The starting design is a 94-residue helical minibinder that sits against a HypC/HybG/HupF family hydrogenase formation chaperone from the TACK group. Its first two helices lie along a helix near the target's C-terminus, while its opening loop runs beside the target's N-terminus and forms backbone hydrogen bonds with it. Every structure and binding outcome described here is computed, not measured.

Target sequence: MCLGIPARIVNVKGDRAVVDFGGVTREVDTSLIEVSPGDYVIVHAGIVISKVDREEAEETLKLLKEIVEAISGREGPDG

Starting design: SLAILSMHAFLAALGEFLYKMLKAKKAHEGSKEVDKDIERKIRMLKKFIDKRMPKKAKDIKKKMDEISALDVDDPDFDKKHDKLKAELVAIANN

Co-folded model of the target and the binder:
């Protein structure tokens, strides 16, 4: 089961859009929710499932990057 | 990458994040700025968990509290953390 990750809509073409996960872009399915470039959304399993506030999305992405990076830090020098 | 993040991977990363936060809190004991920053990050994580994993949020947050209560100076700290982290990650299977 995948988590919903915030992203920003970069462009839209039909039922698909390119989204930015804070430096990494992917194409996602937008058939469930109408979106426009600049929208912040939650992506789950490659599908846009909701819209989200910009500030909340940016804060969540920053936190998730820090969380994911914690795994690699323990393998080297402390920290 | 953040493009795909499984619940197992998130919970494993969360367990390691809490490990590092406990170590940082001990290393900066007495710093209100470090304490406030850690509390803010934990609060934001709990909000995220409530929104994205509502069916498992109570169990996840209980394990977060148990991990956060560990004593870094305990000789068995790493062993106790490993056990609680395994239990945390196992919640993804419930």

The binder's Leu5, Phe10, Phe48 and Met53 gather around the target's Leu3, and the hydrophobic contact continues along the target helix through Leu63, Leu64 and Ile67. Salt bridges to the target's Glu56, Glu66 and Arg74 border this patch. Each candidate is made from, and compared with, the best design so far, called the incumbent.

The first candidate is F48L/D78E. Phe48, in the binder's second helix, rests against the target's Leu3, Thr60 and Leu64, while Asp78, in its fourth, has no lasting contact. The pair is disfavored by the calculation, and no reliable bound arrangement emerges. Leucine may fill the hydrophobic site less well than the ring, though the two substitutions cannot be separated.

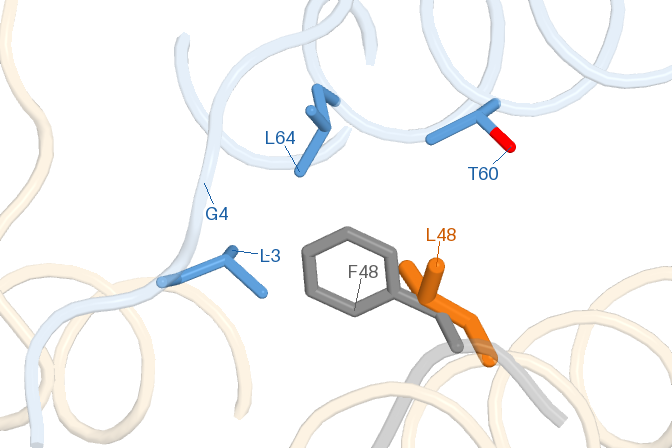
F48L beside the target's Leu3, Gly4, Thr60 and Leu64, with the old side chain gray, the new one orange and target residues blue. These views use one predicted model apiece and draw its polar contacts as dashes; the text follows the consensus of the predictions, so the two can differ.

S6E/M64F changes the binder's loop residue Ser6, which grazes the target's Met1, Cys2 and Leu3, and its third-helix Met64, which has no stable partner on the target. Predicted affinity is lower, and the binder's placement becomes uncertain. Glutamate might disturb the neighboring backbone pairing, or phenylalanine the binder's own fold.

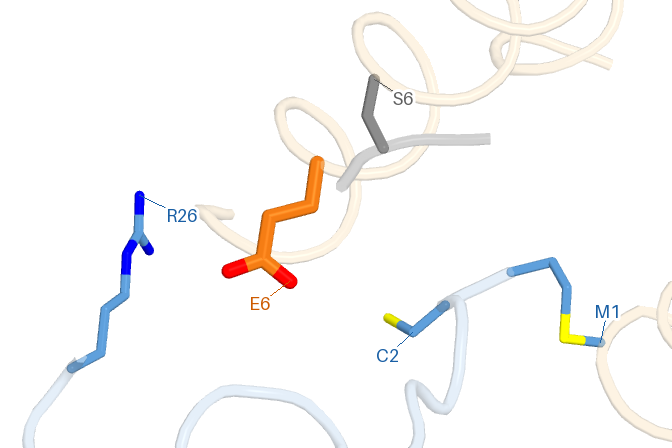
S6E with the target's Met1, Cys2 and Arg26.

E16Y replaces a first-helix glutamate that touches the target's Ala70 and forms a salt bridge with its Arg74. The substitution is predicted to be severely deleterious. No dependable complex is available to inspect, but tyrosine cannot supply the negative charge, so losing the ion pair is a likely cause.

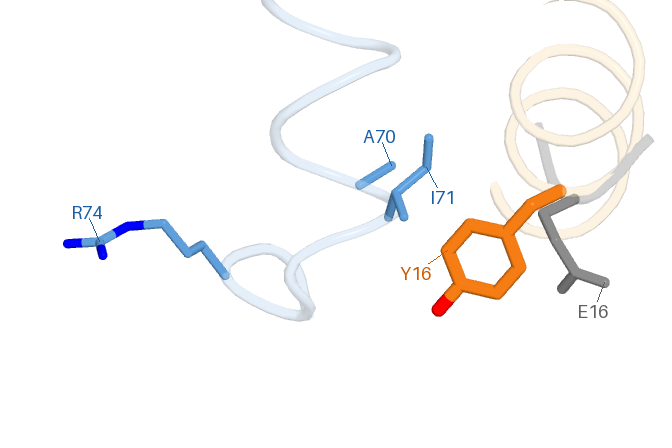
E16Y near the target's Ala70, Ile71 and Arg74.

A3K/E16Y combines that substitution with a lysine at the binder's Ala3, a loop residue lying against the target's Phe21. This candidate is strongly disfavored by the calculation and again has no well-defined position on the target. Since E16Y alone fares similarly, little can be inferred about the lysine.

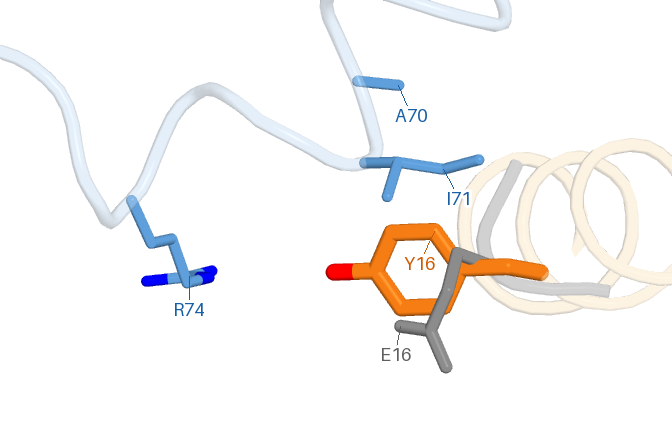
E16Y, from A3K/E16Y, with the target's Ala70, Ile71 and Arg74.

Y19L removes a first-helix ring that leans on the target's Arg74. It is predicted to diminish binding, and the docking becomes unreliable. A flat aromatic face can lie against an arginine's charged group, an interaction leucine probably cannot reproduce.

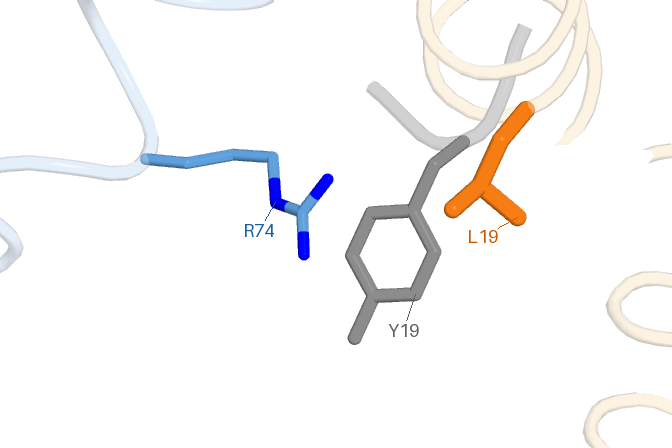
Y19L next to the target's Arg74.

A13R/A90K alters the binder's Ala13, which faces the target's Ile67 and Ile71 from the first helix, and its Ala90, a fourth-helix residue outside the interface. The combination is predicted to be neutral and is not kept. Arg13 retains both contacts and also reaches the target's Val68, perhaps because its flexible stem can lie along the hydrophobic surface while its charge stays in water.

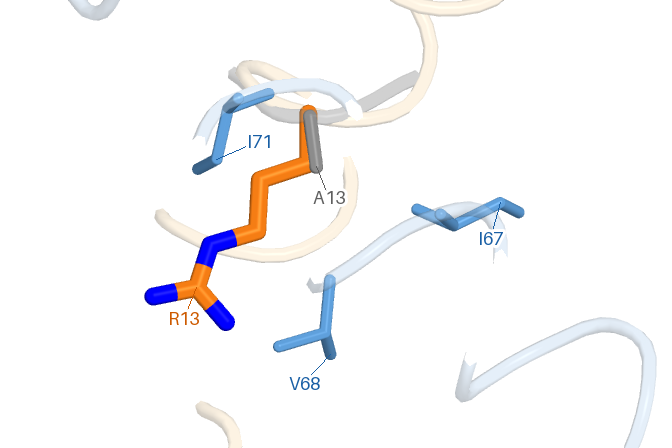
A13R with the target's Ile67, Val68 and Ile71.

A13F puts a ring in place of the same alanine, opposite the target's Ile67 and Ile71. Predicted affinity is much lower, with no trustworthy binding geometry. Given that arginine is tolerated, the difficulty is probably rigid bulk close to the backbone more than length.

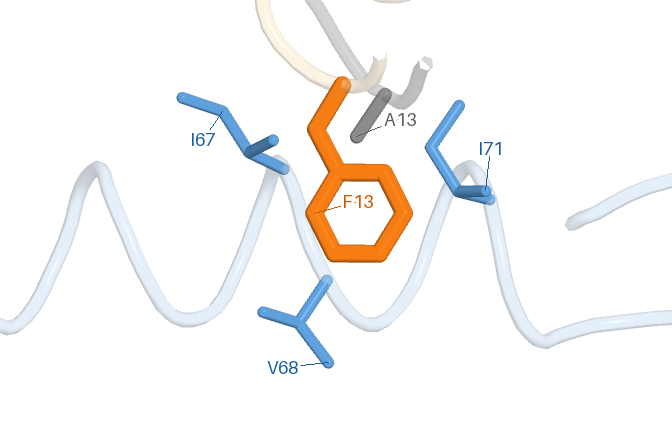
A13F with the target's Ile67, Val68 and Ile71.

F17Q/D82N changes the binder's first-helix Phe17, which contacts the target's Glu66 and Ile67, and its fourth-helix Asp82, which pairs with the target's Arg74. Together they are predicted to be harmful, and the complex is poorly defined. A hydrophobic ring and a negative charge disappear at once, so either could be responsible.

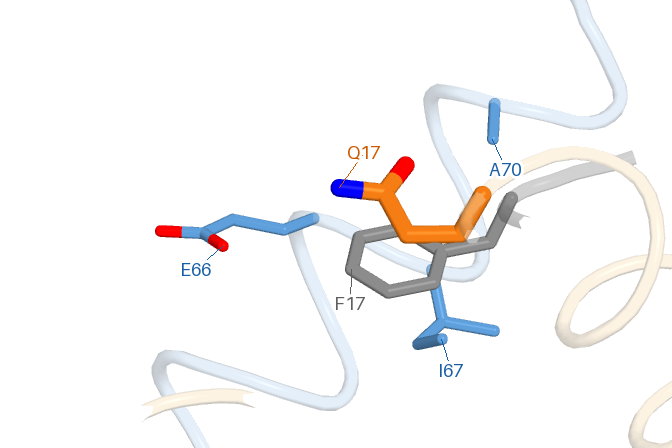
F17Q beside the target's Glu66, Ile67 and Ala70.

L45A shortens a second-helix side chain that presses against the target's Leu63 and Ile67. It is predicted to boost binding, and this candidate becomes the incumbent. Alanine only brushes those two residues, and the binder's Lys41 loses its contact with the target's Leu63. The contacts alone do not explain the gain, although leucine may have crowded the meeting of the helices.

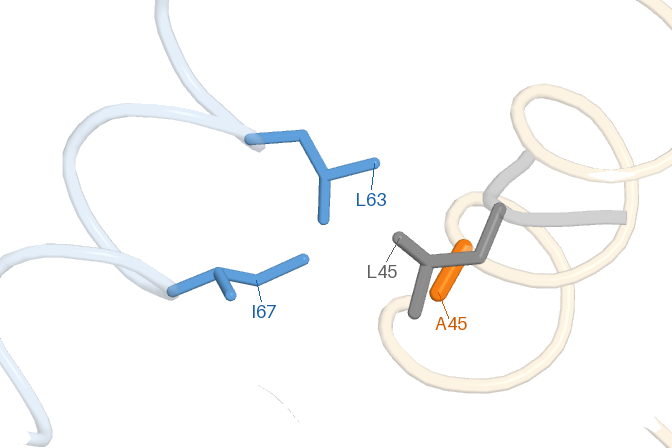
L45A opposite the target's Leu63 and Ile67.

L2Y changes a leucine in the binder's opening loop that, in the new incumbent, touches the target's Phe21, Leu64, Lys65 and Val68. The calculation disfavors it. Of those partners tyrosine keeps only Lys65 and Val68, suggesting that the ring settles into this hydrophobic spot less well than a branched aliphatic chain.

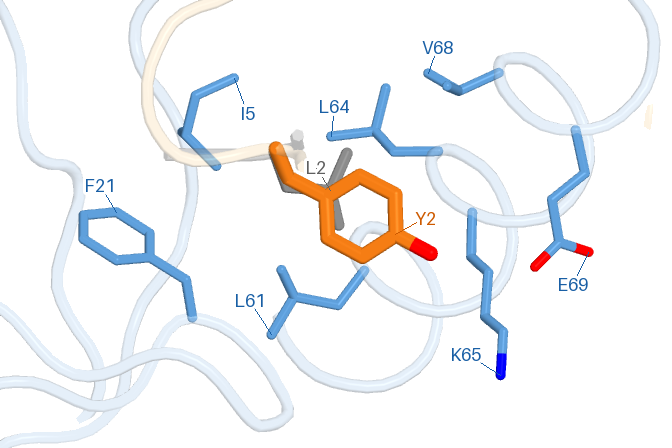
L2Y among the target's Ile5, Phe21, Leu61, Leu64, Lys65, Val68 and Glu69.

M7E falls at the start of the first helix, where the binder's methionine touches the target's Met1 and shares a backbone hydrogen bond with it. Predicted affinity is higher, so M7E joins L45A in the incumbent. Glu7 preserves both interactions and also contacts the target's Leu3. Its negative charge may suit the target's nearby N-terminal amino group, though no salt bridge is seen.

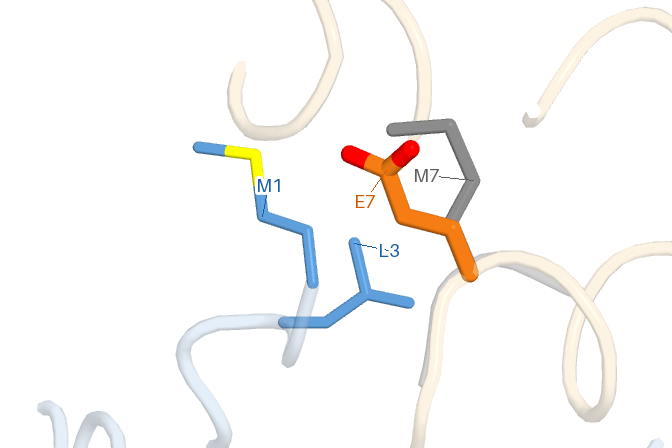
M7E beside the target's Met1 and Leu3.

E16F returns to the binder's Glu16, now in contact with the target's Ala70 and Ile71 and still paired with its Arg74. The substitution is predicted to diminish binding greatly. Phenylalanine lies against the target's Ala70 and Arg74, but the salt bridge is gone, as is the contact between the binder's Tyr19 and that arginine. The glutamate may help hold the arginine where Tyr19 can meet it.

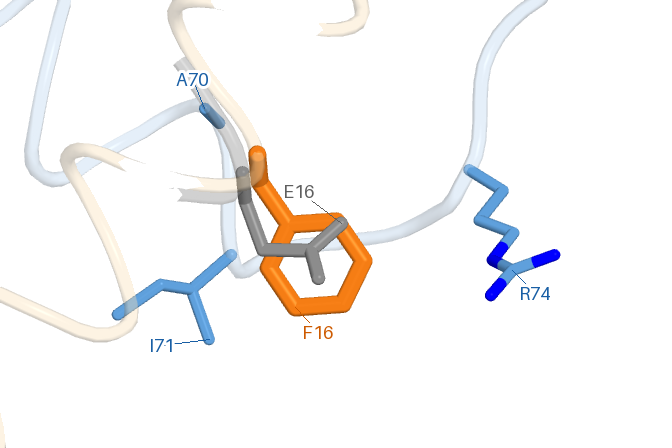
E16F near the target's Ala70, Ile71 and Arg74.

K41G strips the side chain from a second-helix lysine that forms a salt bridge with the target's Glu66. It is predicted to be very harmful, and the binder can no longer be placed with certainty. Glycine both removes the charge and tends to destabilize helices, and either effect could contribute.

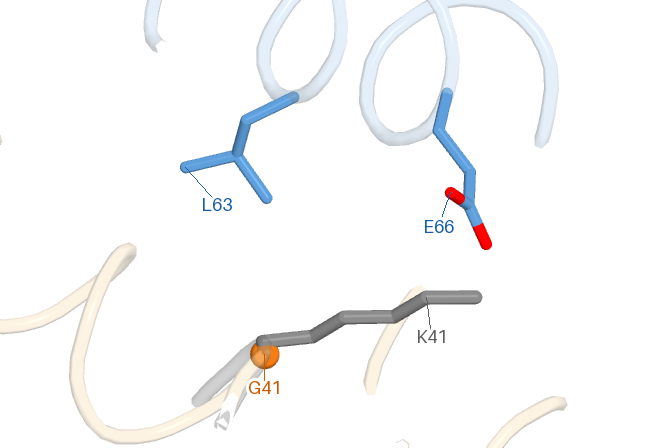
K41G, laid onto the earlier design's pose, with the target's Leu63 and Glu66.

K32E/R52Q changes two residues in the binder's second helix: Lys32, which has no persistent target contact, and Arg52, which touches the target's Gly4 and Ile42. The pair is favored by the calculation, and both are carried forward. Gln52 leaves the target's Ile42 but stays against its Gly4 and gains a hydrogen bond to that residue's backbone. This bond is a plausible source of the gain, but K32E or the more negative overall charge may also matter.

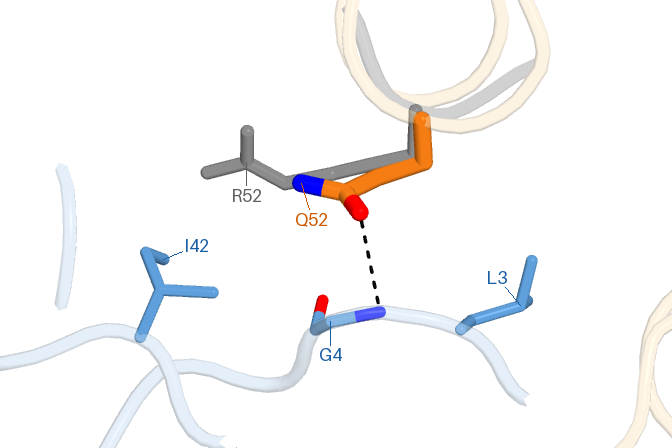
R52Q with the target's Leu3, Gly4 and Ile42.

E16I/Q52R replaces the binder's glutamate paired with the target's Arg74 and its glutamine bonded to the target's Gly4. Predicted affinity is far lower. Ile16 touches the target's Ala70 and Ile71 with no salt bridge, and Arg52 trades the backbone bond for contact with the target's Ile42. The binder's Tyr19 and His81 both let go of Arg74, and its Lys20 shifts a hydrogen bond from the target's Gly73 backbone to that of Ala70. The disruption around the arginine echoes E16F, although both substitutions may share the blame.

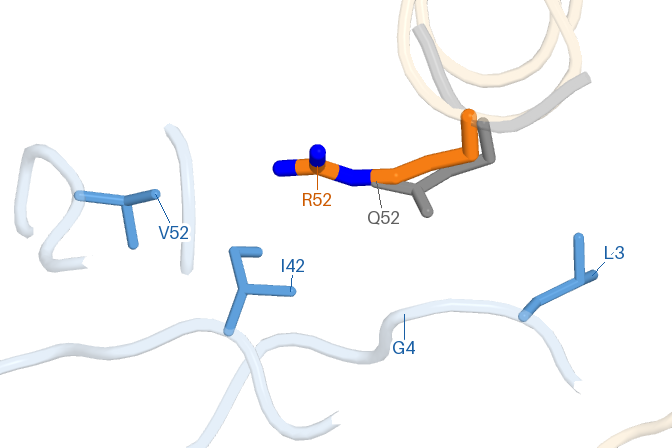
Q52R with the target's Leu3, Gly4, Ile42 and Val52.

F10M exchanges a first-helix ring nestled among the target's Leu3, Leu64 and Ile67 for a flexible chain. The change is predicted to be deleterious. Methionine reaches the same residues, so the contacts offer no clear explanation; a broad, rigid ring may simply fill the space better.

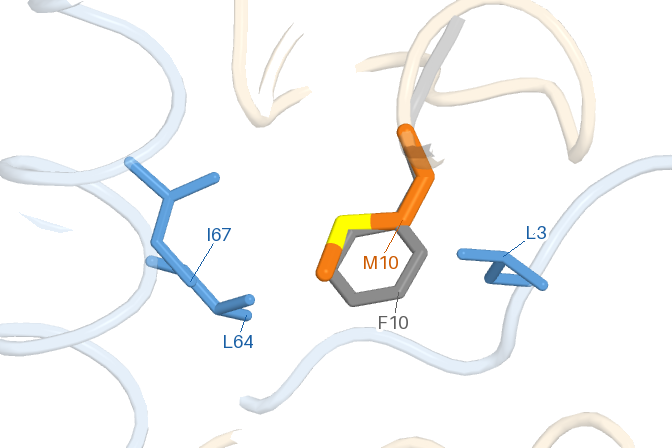
F10M among the target's Leu3, Leu64 and Ile67.

E7R reverses the charge of the binder's Glu7, which lies against the target's Met1 and Leu3. The calculation disfavors this candidate. Arginine keeps the backbone hydrogen bond and the Leu3 contact but otherwise withdraws from Met1, and the binder's Lys20 loses its bond to the target's Gly73. A positive charge would plausibly be less welcome near the target's N-terminus.

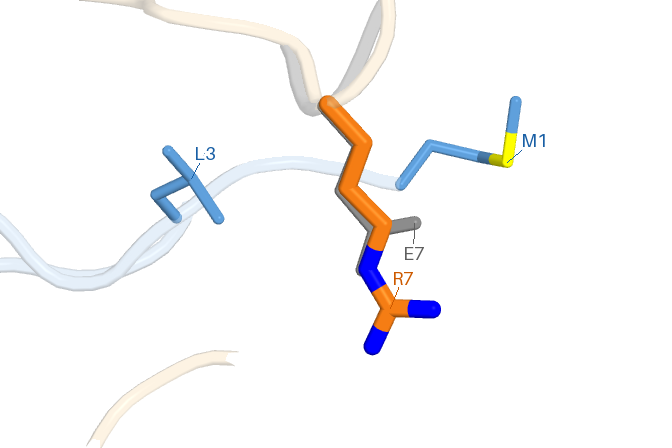
E7R beside the target's Met1 and Leu3.

E7M restores methionine in place of that same glutamate, next to the target's Met1 and Leu3. It is predicted to diminish binding. The interactions with Met1 remain while the Leu3 contact disappears, mirroring M7E and supporting a preference for glutamate here.

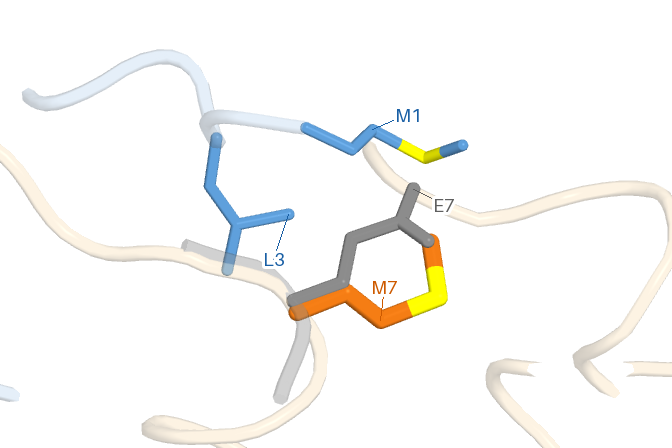
E7M beside the target's Met1 and Leu3.

F48W enlarges the second-helix ring that meets the target's Leu3, Thr60 and Leu64. Predicted affinity is lower. Tryptophan keeps the latter two partners but touches the target's Ile5 instead of Leu3, and the hydrogen bond from the binder's Lys20 to the target's Gly73 is lost. Taken with the candidate containing F48L, this suggests a site sized for phenylalanine.

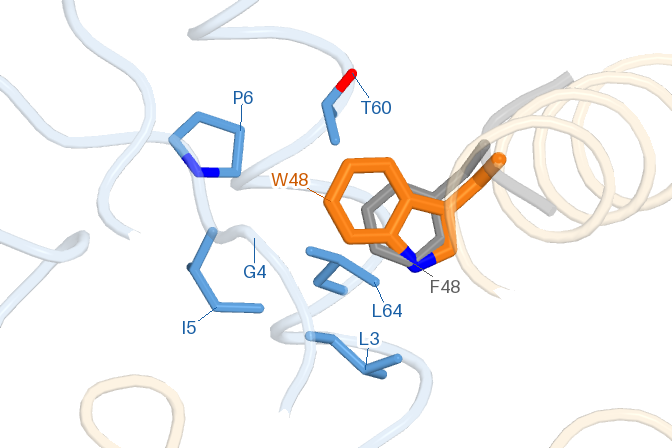
F48W with the target's Leu3, Gly4, Ile5, Pro6, Thr60 and Leu64.

The best design overall carries M7E/K32E/L45A/R52Q. The calculation strongly favors it over the starting design, and its interface is predicted with confidence.

Final design: SLAILSEHAFLAALGEFLYKMLKAKKAHEGSEEVDKDIERKIRMAKKFIDKQMPKKAKDIKKKMDEISALDVDDPDFDKKHDKLKAELVAIANN

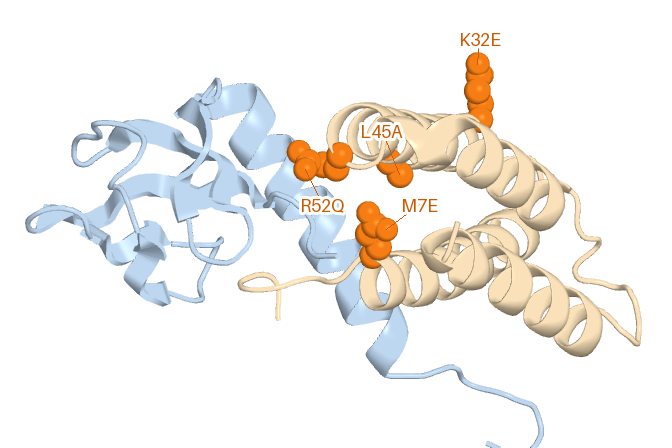
The whole final complex, with the target pale blue, the binder pale orange and the side chains that differ from the start as orange spheres.

The predictions favor a binder that covers the target's Leu3, Leu64 and Ile67 with closely fitted hydrophobic side chains: phenylalanine at binder positions 10 and 48, and leucine at 2. More bulk is not automatically useful, since alanine is preferred to leucine at position 45 and is sufficient at 13. Along the target's N-terminus, the favored design makes backbone hydrogen bonds through its Leu5 and Glu7. Its Gln52 bonds to the backbone of the target's Gly4, though that glutamine's predicted benefit is seen only together with K32E.

At the rim, the predictions favor complementary charges, above all the binder's Glu16 facing the target's Arg74 and its Lys41 facing the target's Glu66, with the binder's aromatic Tyr19 alongside the arginine. Keeping the binder's Phe17 and Asp82 is also favored, on the evidence of their joint replacement. They argue against uncharged aromatic or aliphatic residues at binder position 16, glycine at 41, a rigid ring at 2 or 13, tryptophan at 48, and arginine or methionine at 7.